# Mutating a helical minibinder against GrpE

Target, protein GrpE from an Acidobacteriota bacterium: MTERDDPKKNLDDDAYVIEDSGETLESFDLEAEERSAQPAEEATGIAPVAESAQVEELRRENKELRDRLLRSRADIDNFRKRTEREKQDFYRYALADIMRELLPVLDNFERALAASAQSAQDILVGVDLIYKQLSDVLGKAGLRPVDEEGVPFDPSIHEAVARDEESPLPAHSVATILQKGYMLNERLVRPAMVRVSTGSAAPETASSAEDNDGEAES

Starting binder, 90 residues: SGIAERVREIFRDLKKIRRKVLEGALNDEWDRDDVREFNRLQREAIKLIREVMAEEDPEKKFEAQIAILIGVLELVEIHLKYQKLEKELN

In silico complex, binder last:
């Protein structure tokens, strides 16, 4: 069996070694190629250049093959990274658009559940169970409501659509959630529409210079 | 009603293609054609959801809204199932 096995026996991590050229070709002798009869043919410079040119051509081909191998590995690595990113985006966000379109349906159910007068109790119980189950499952998938009252107003997740001058909360606090906002993981799906408090419950010194002292030129 | 059955049909198709995409991902077979088909069906589902929200018959609208909620719930449950399976394989 003269076939060489794979170079997998090379355990070193930095070299892809193909050493068949010299040993497998022991009957192939580079010194026999020198054929001592050829070096004087047509200008001696050509003969040494011809042998050096053959070695240089083989080295150039070897370099080209190694460069192609490295480029191919880089292409494979880039493809794997892109594919993994696409998988992660699909896991995290593939449902974002349909979840956005679901939110008005959730709002309608919340409104119906809040309107309690004279309605059939059994229907409301069933709708409430469905709403809670769906909210729980959506939460497990990363959908989080923006619905906390009493917190400072945050324009990155809240949209102020009204003021509340009767709230006991500090100024610029979320007094009422008029429509829940939602986040899907790190992405805002829609902001919460909120009523913002205009001042504290203690109207002691609304005349103080609270306007713009910290406005600063920063 | 007819619009509720259309909702159930489109979500049935969405579940099939989403399962196919996610099963392929578990087997290192990320098929971009299947992802495109999922996105196409999702766009059709979004159009149907908007049609449901414009429905004037309250009984037809309510039935279709329930179908939408159930369909989305099932899509999310498929996602959570395959997310857990992926973690267990790693």
């Amino acid at each position: 069996m003269t076939e060489r096995d794979d170079p997998k026996k090379n355990l070193d991590d930095d070299a892809y070694v193909i050493e068949d050229s010299g040993e497998t070709l022991e009957s192939f002798d580079l010194e026999a190629e020198e054929r001592s009869a050829q070096p004087a043919e047509e200008a001696t410079g050509i003969a040494p250049v011809a042998e050096s040119a053959q070695v240089e051509e083989l080295r150039r081909e070897n370099k080209e093959l190694r460069d192609r191998l490295l480029r191919s590995r880089a292409d494979i690595d880039n493809f794997r990274k892109r594919t993994e990113r696409e998988k992660q985006d699909f896991y995290r966000y593939a449902l974002a658009d349909i979840m956005r379109e679901l939110l008005p349906v959730l709002d309608n159910f919340e409104r119906a559940l809040a309107a309690s007068a004279q309605s059939a109790q059994d229907i409301l119980v069933g709708v409430d169970l469905i709403y809670k189950q769906l909210s729980d499952v959506l939460g497990k998938a990363g959908l989080r409501p923006v619905d906390e009252e009493g917190v400072p107003f945050d324009p990155s997740i809240h949209e102020a659509v009204a003021r509340d001058e009767e709230s006991p909360l500090p100024a610029h606090s979320v007094a009422t959630i008029l429509q829940k906002g939602y986040m899907l993981n790190e992405r805002l799906v829609r902001p919460a529409m909120v009523r913002v408090s205009t001042g504290s419950a203690a109207p002691e010194t609304a005349s103080s210079a609270e306007d713009n002292d910290g406005e600063a030129e920063s | 009603s007819g619009i509720a059955e259309r909702v159930r049909e489109i979500f049935r198709d969405l579940k099939k293609i989403r399962r196919k995409v996610l099963e392929g991902a578990l087997n290192d077979e990320w098929d971009r054609d299947d992802v495109r088909e999922f996105n196409r069906l999702q766009r059709e589902a979004i159009k149907l959801i908007r049609e449901v929200m414009a429905e004037e018959d309250p009984e037809k609208k309510f039935e279709a809204q329930i179908a939408i909620l159930i369909g989305v719930l099932e899509l999310v449950e498929i996602h959570l199932k395959y997310q857990k399976l992926e973690k267990e394989l790693n």

The site lies along GrpE helices, where hydrophobic residues such as Phe90, Leu95, Ile98, Leu102, Phe109 and Val137 are bordered by charged ones, including Glu86, Lys87, Asp97 and Glu101. The binder meets this surface with three helices and a loop. Every structure and binding verdict here comes from computation rather than experiment.

## The polar border and the Phe109 patch

Trial 1 introduces p.Ile46Tyr in binder helix 2, where isoleucine rests against target Asp97, Ile98 and Glu101. The variant shows reduced predicted binding, so the starting design remains the current lead. No reliable pose emerges, though a tyrosine ring may be too bulky for this border.

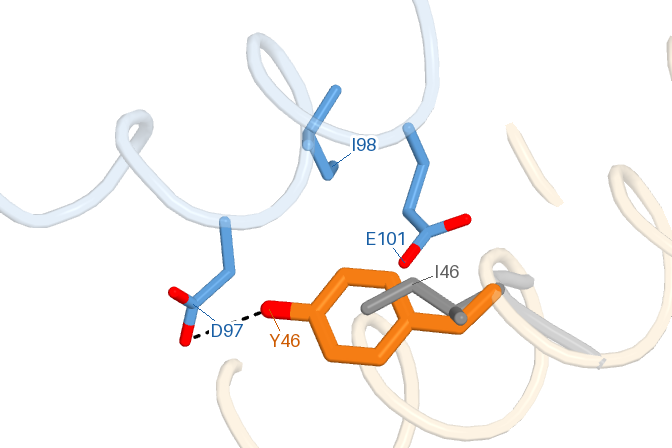
The p.Ile46Tyr site, with the old side chain in gray, the new one in orange, and target Asp97, Ile98 and Glu101 in blue. The close-ups each come from a single predicted structure, whose polar contacts are dashed; a bond that most other predictions lack is treated as absent in the text.

Trial 2 makes p.Lys61Arg in helix 3, at a lysine with no stable target contact. With this mutation, the modelled complex is about as tight as before, and the lead stands. Arginine also finds no lasting partner, while binder Phe38 loses contact with target Leu95. Exchanging positive side chains outside the contact surface probably changes little.

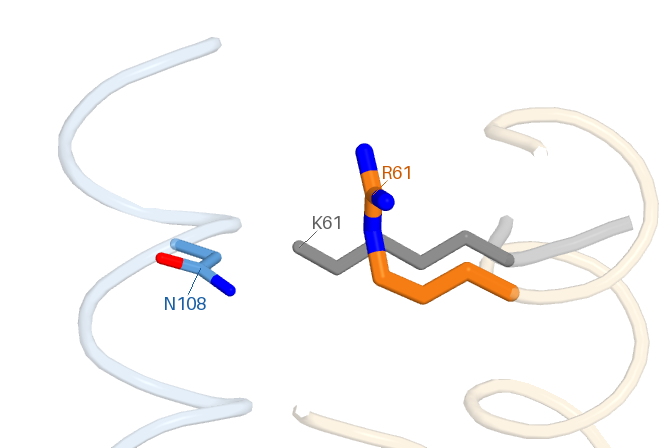
Binder mutation p.Lys61Arg, shown with target Asn108.

Trial 3 tests p.Phe62Ile in helix 3, whose phenylalanine lies against target Phe109 and Val127. Against the current lead, it is predicted to leave binding roughly unchanged, and it is not kept. The pose is uncertain, so contacts cannot explain this tolerance.

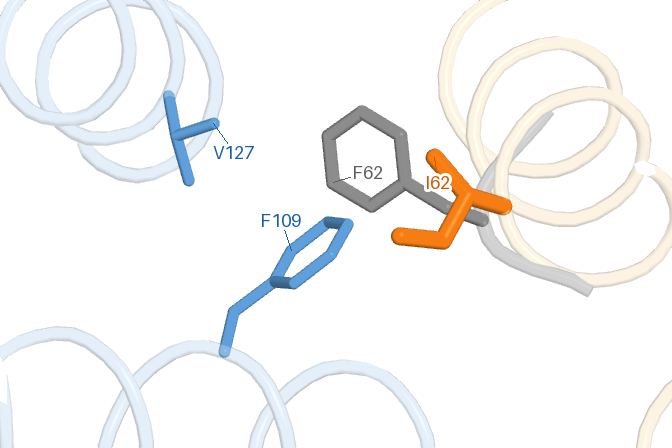
Binder mutation p.Phe62Ile beside target Phe109 and Val127.

## Around target Phe90, Tyr91 and Val137

Trial 4 places p.Gln83Arg in helix 3, where glutamine has no consistent target partner. The predicted affinity flag is up, and the variant becomes the current lead. Arginine makes no steady contact either. Elsewhere, binder Glu77 gains target Val137 and binder Leu69 loses target Leu102, shifts that do not clearly explain the gain.

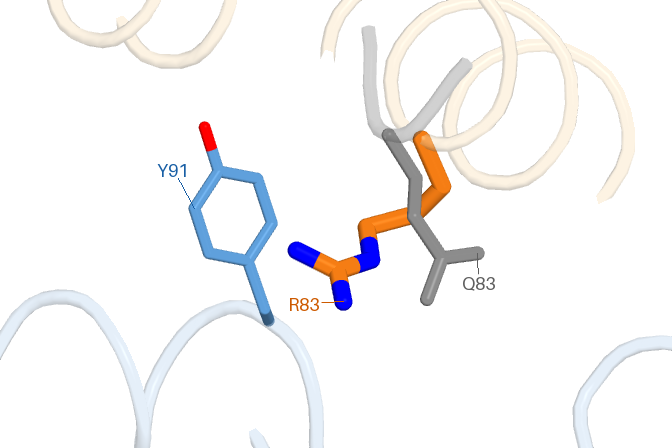
Binder mutation p.Gln83Arg, shown with target Tyr91.

Trial 5 applies p.Glu77Phe to the helix 3 glutamate now touching target Val137. The computed verdict is destabilizing for binding, so glutamate stays. Phenylalanine still touches Val137, and binder Leu69 regains target Leu102. The ring finds no additional partner, suggesting that this position offers little room for hydrophobic burial.

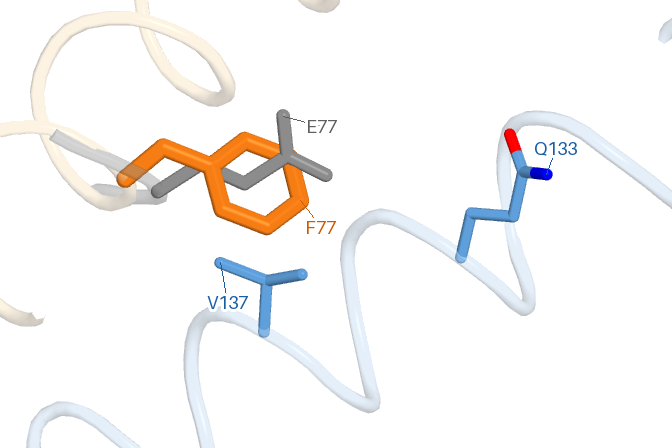
Binder mutation p.Glu77Phe near target Gln133 and Val137.

Trial 6 makes p.Val21Leu in helix 1, where valine sits against target Phe90. Carrying it, the binder is strongly impaired in predicted binding relative to the current lead, and valine is retained. The variant cannot be placed with confidence. Leucine reaches farther than valine and may crowd a closely fitted spot.

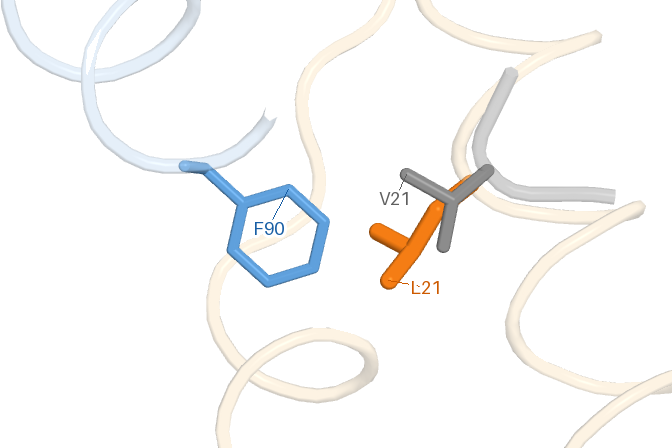
Binder mutation p.Val21Leu beside target Phe90.

## The hydrophobic stretch from Phe109 to Leu95

Trial 7 repeats p.Phe62Ile on the lead carrying Arg83, where the phenylalanine touches target Phe109, Ile123 and Val127. The variant shows reduced predicted binding and is dropped. Again there is no dependable pose. The ring may matter more now that it also reaches Ile123, which would fit the earlier neutral result.

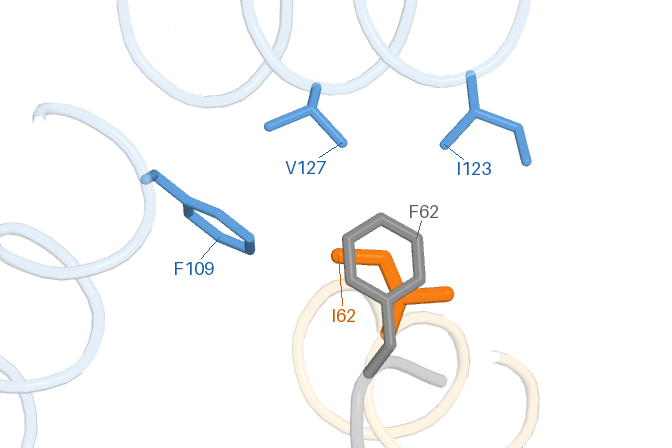
Binder mutation p.Phe62Ile among target Phe109, Ile123 and Val127.

Trial 8 combines p.Gln42Glu and p.Phe62Trp. Binder Gln42, in helix 2, hydrogen-bonds to the backbone of target Ala94 and touches Ile98, while binder Phe62 covers target Phe109, Ile123 and Val127. When both mutations are introduced, the modelled complex is tighter, and both enter the current lead.

Trp62 meets target Phe109, Ala112, Leu124 and Val127. Glu42 keeps target Ile98 but loses the hydrogen bond and lies near the like-charged Asp97. Binder Gln65 gains a hydrogen bond to target Asn108, and binder Arg18 and His79 reach target Phe90 and Leu95, respectively. Binder Phe11 and Ile46 lose target Ile98, and binder Val35 loses target Phe90. Broader coverage by the indole ring is a plausible benefit, but neither mutation is tested alone, so neither can take the credit.

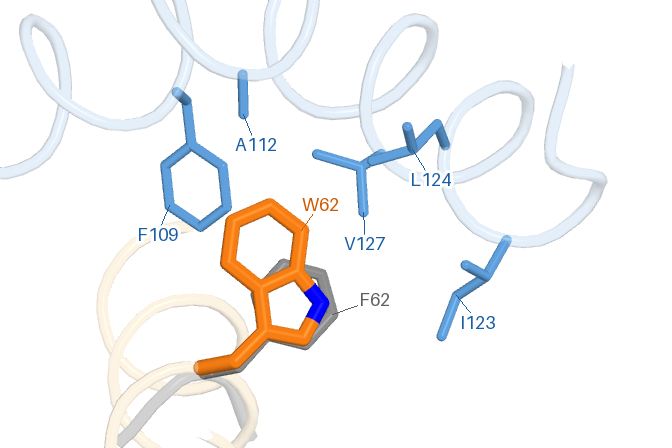
Binder mutation p.Phe62Trp with target Phe109, Ala112, Ile123, Leu124 and Val127.

Trial 9 puts p.Leu75Lys in helix 3, where leucine contacts target Leu95. Against the current lead, it is predicted to make a far poorer binder and is discarded. No trustworthy pose results. The likely cost is forcing a charged amine, which prefers water, against a hydrophobic surface.

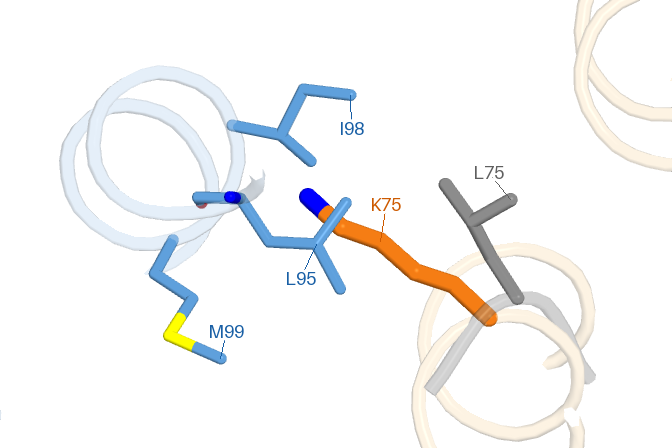
The p.Leu75Lys variant laid onto the earlier design's pose, with target Leu95, Ile98 and Met99.

## The surface around Phe90 and Tyr91

Trial 10 tests p.Glu86Tyr near the end of binder helix 3, where glutamate leans on target Tyr91. The predicted affinity flag is sharply down, and the lead is unchanged. The binder adopts a different pose, with its new tyrosine against target Gln121 and Leu124. An exposed ring may favor a competing arrangement, so these new contacts probably come at the expense of the original fit.

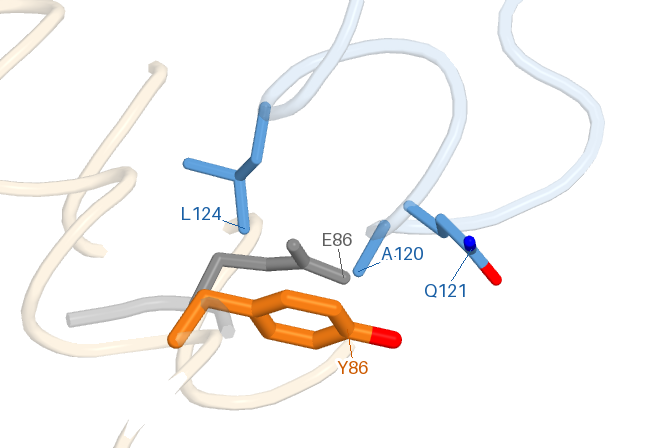
The p.Glu86Tyr site, with the old binder laid onto the new pose near target Ala120, Gln121 and Leu124.

Trial 11 makes p.Arg18Ala in helix 1, where arginine lies against target Phe90 and Leu95. The computed verdict is stabilizing for binding, and the mutation joins the current lead. Alanine itself has no lasting target contact, but binder Phe38, Val76 and His79 gain target Ala94, Leu95 and Phe90, respectively. Binder His79 gives up its packing and backbone hydrogen bond with target Tyr91, and binder Arg83 loses a hydrogen bond it had by now formed to the backbone of target Lys140. Removing a long, charged side chain may let its neighbors settle onto the hydrophobic surface.

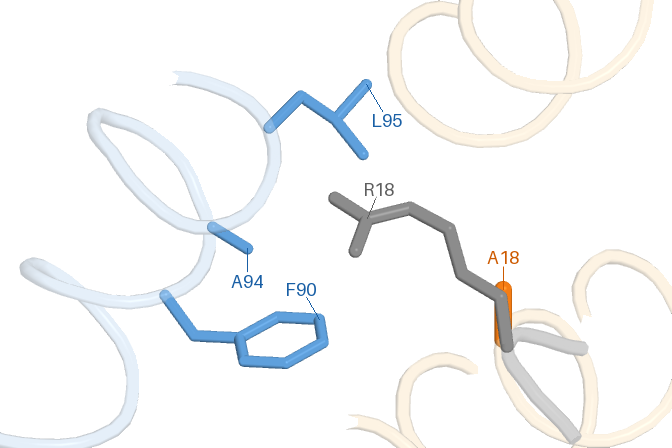
Binder mutation p.Arg18Ala with target Phe90, Ala94 and Leu95.

Trial 12 introduces p.His79Phe in helix 3, where histidine touches target Phe90 and Leu95. Carrying it, the binder is about level with the current lead in predicted binding, so histidine stays. Phenylalanine keeps both partners and adds target Ala94, while binder Glu86 gains a hydrogen bond to target Gln88. Either ring seems to fill this space adequately.

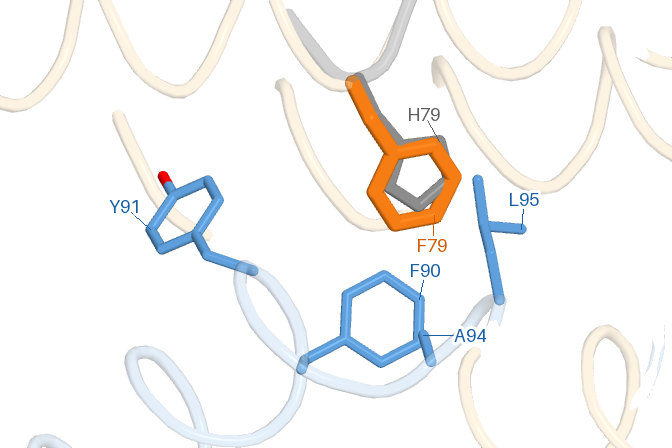
Binder mutation p.His79Phe among target Phe90, Tyr91, Ala94 and Leu95.

## The middle of binder helix 3

Trial 13 applies p.Glu77Trp to the glutamate resting on target Val137. The variant shows reduced predicted binding and is set aside. Tryptophan only grazes Val137. As with phenylalanine, a well-solvated side chain is probably being traded for a ring that stays largely exposed.

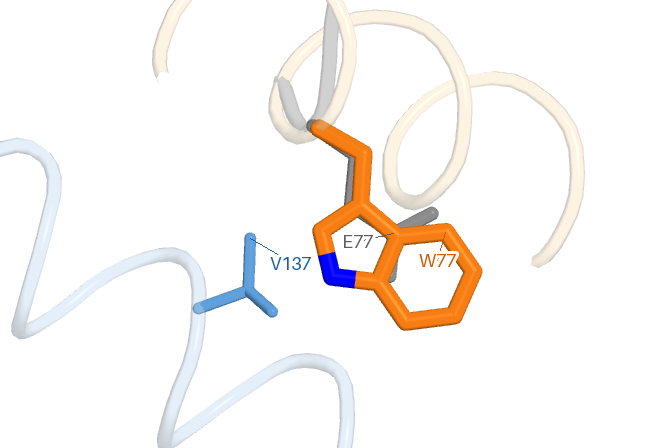
Binder mutation p.Glu77Trp beside target Val137.

Trial 14 pairs p.Val72Met with p.His79Phe. The valine touches target Leu102, and the histidine touches target Phe90 and Leu95. With both mutations, the modelled complex is about as tight as the current lead's, and neither is kept. Met72 reaches target Ile98, Leu102 and Leu134, while binder Phe79 again adds target Ala94. Binder Phe11 and Ile49 gain contact with target Ile98, and binder Glu42 hydrogen-bonds to its backbone. However, binder Leu69, Val76 and Glu77 lose target Val105, Leu95 and Val137, respectively, so gains and losses may cancel.

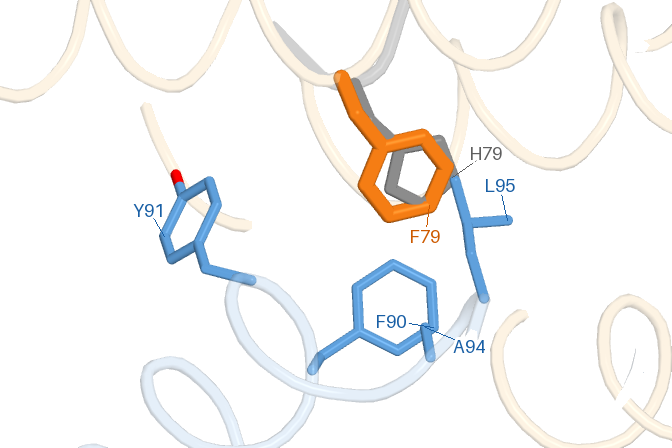
The p.His79Phe site in the double mutant, with target Phe90, Tyr91, Ala94 and Leu95.

Trial 15 tests p.Val72Met alone, replacing the valine against target Leu102. Against the current lead, it is predicted to give a much poorer binder and is not retained. Its pose is unresolved. Methionine may be hard to accommodate unless phenylalanine at binder position 79 alters the surrounding fit, although the contacts do not establish how.

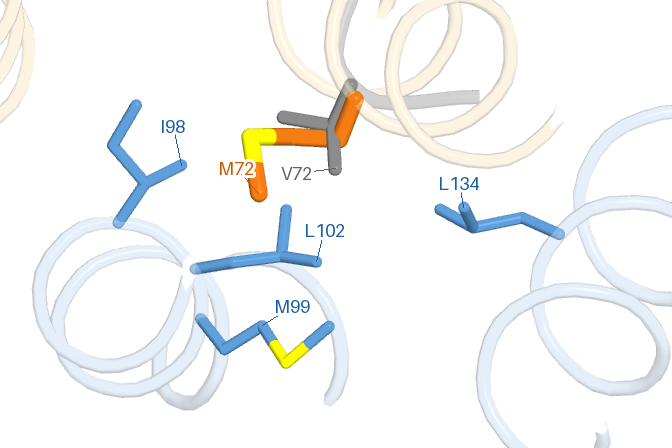
The p.Val72Met variant laid onto the earlier design's pose, with target Ile98, Met99, Leu102 and Leu134.

## The whole interface

The best design is the lead from trial 11, carrying p.Arg18Ala, p.Gln42Glu, p.Phe62Trp and p.Gln83Arg. Its predicted binding is far better than the starting design's, and its interface is confidently modelled, with binder Arg83 now hydrogen-bonding to the backbone of target Tyr91.

Final binder: SGIAERVREIFRDLKKIARKVLEGALNDEWDRDDVREFNRLEREAIKLIREVMAEEDPEKKWEAQIAILIGVLELVEIHLKYRKLEKELN

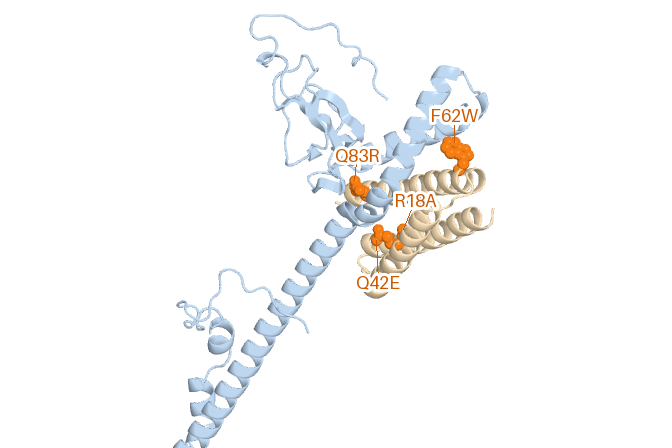
The final complex, with the target in pale blue, the binder in pale orange and the mutated side chains as orange spheres.

The predictions favor a long, closely fitted hydrophobic face on binder helix 3. It has an aromatic residue at 62 for the target's Phe109 patch, compact Val72 against target Leu102, nonpolar Leu75 against target Leu95, and histidine or phenylalanine at 79. Binder Leu69, Leu73, Val76 and Leu80 extend this face but are not varied. On the other helices, the preferences are for alanine at 18, valine at 21 and isoleucine at 46, with Glu42 supported only alongside Trp62.

Around the rim, the models favor polar binder residues: Glu77, Arg83 and Glu86. Binder Asp28, Arg32 and Arg50 form salt bridges to target Lys87, Glu86 and Glu101, respectively, and binder Trp30 lies against target Phe90 and nearby residues, though these positions also go untested.

The predictions argue against lysine at binder position 75, extra bulk at 21 or 46, aromatic rings at 77 or 86, and methionine at 72 on its own. Added contacts do not reliably improve predicted binding, and a mutation's effect can depend on the design that carries it.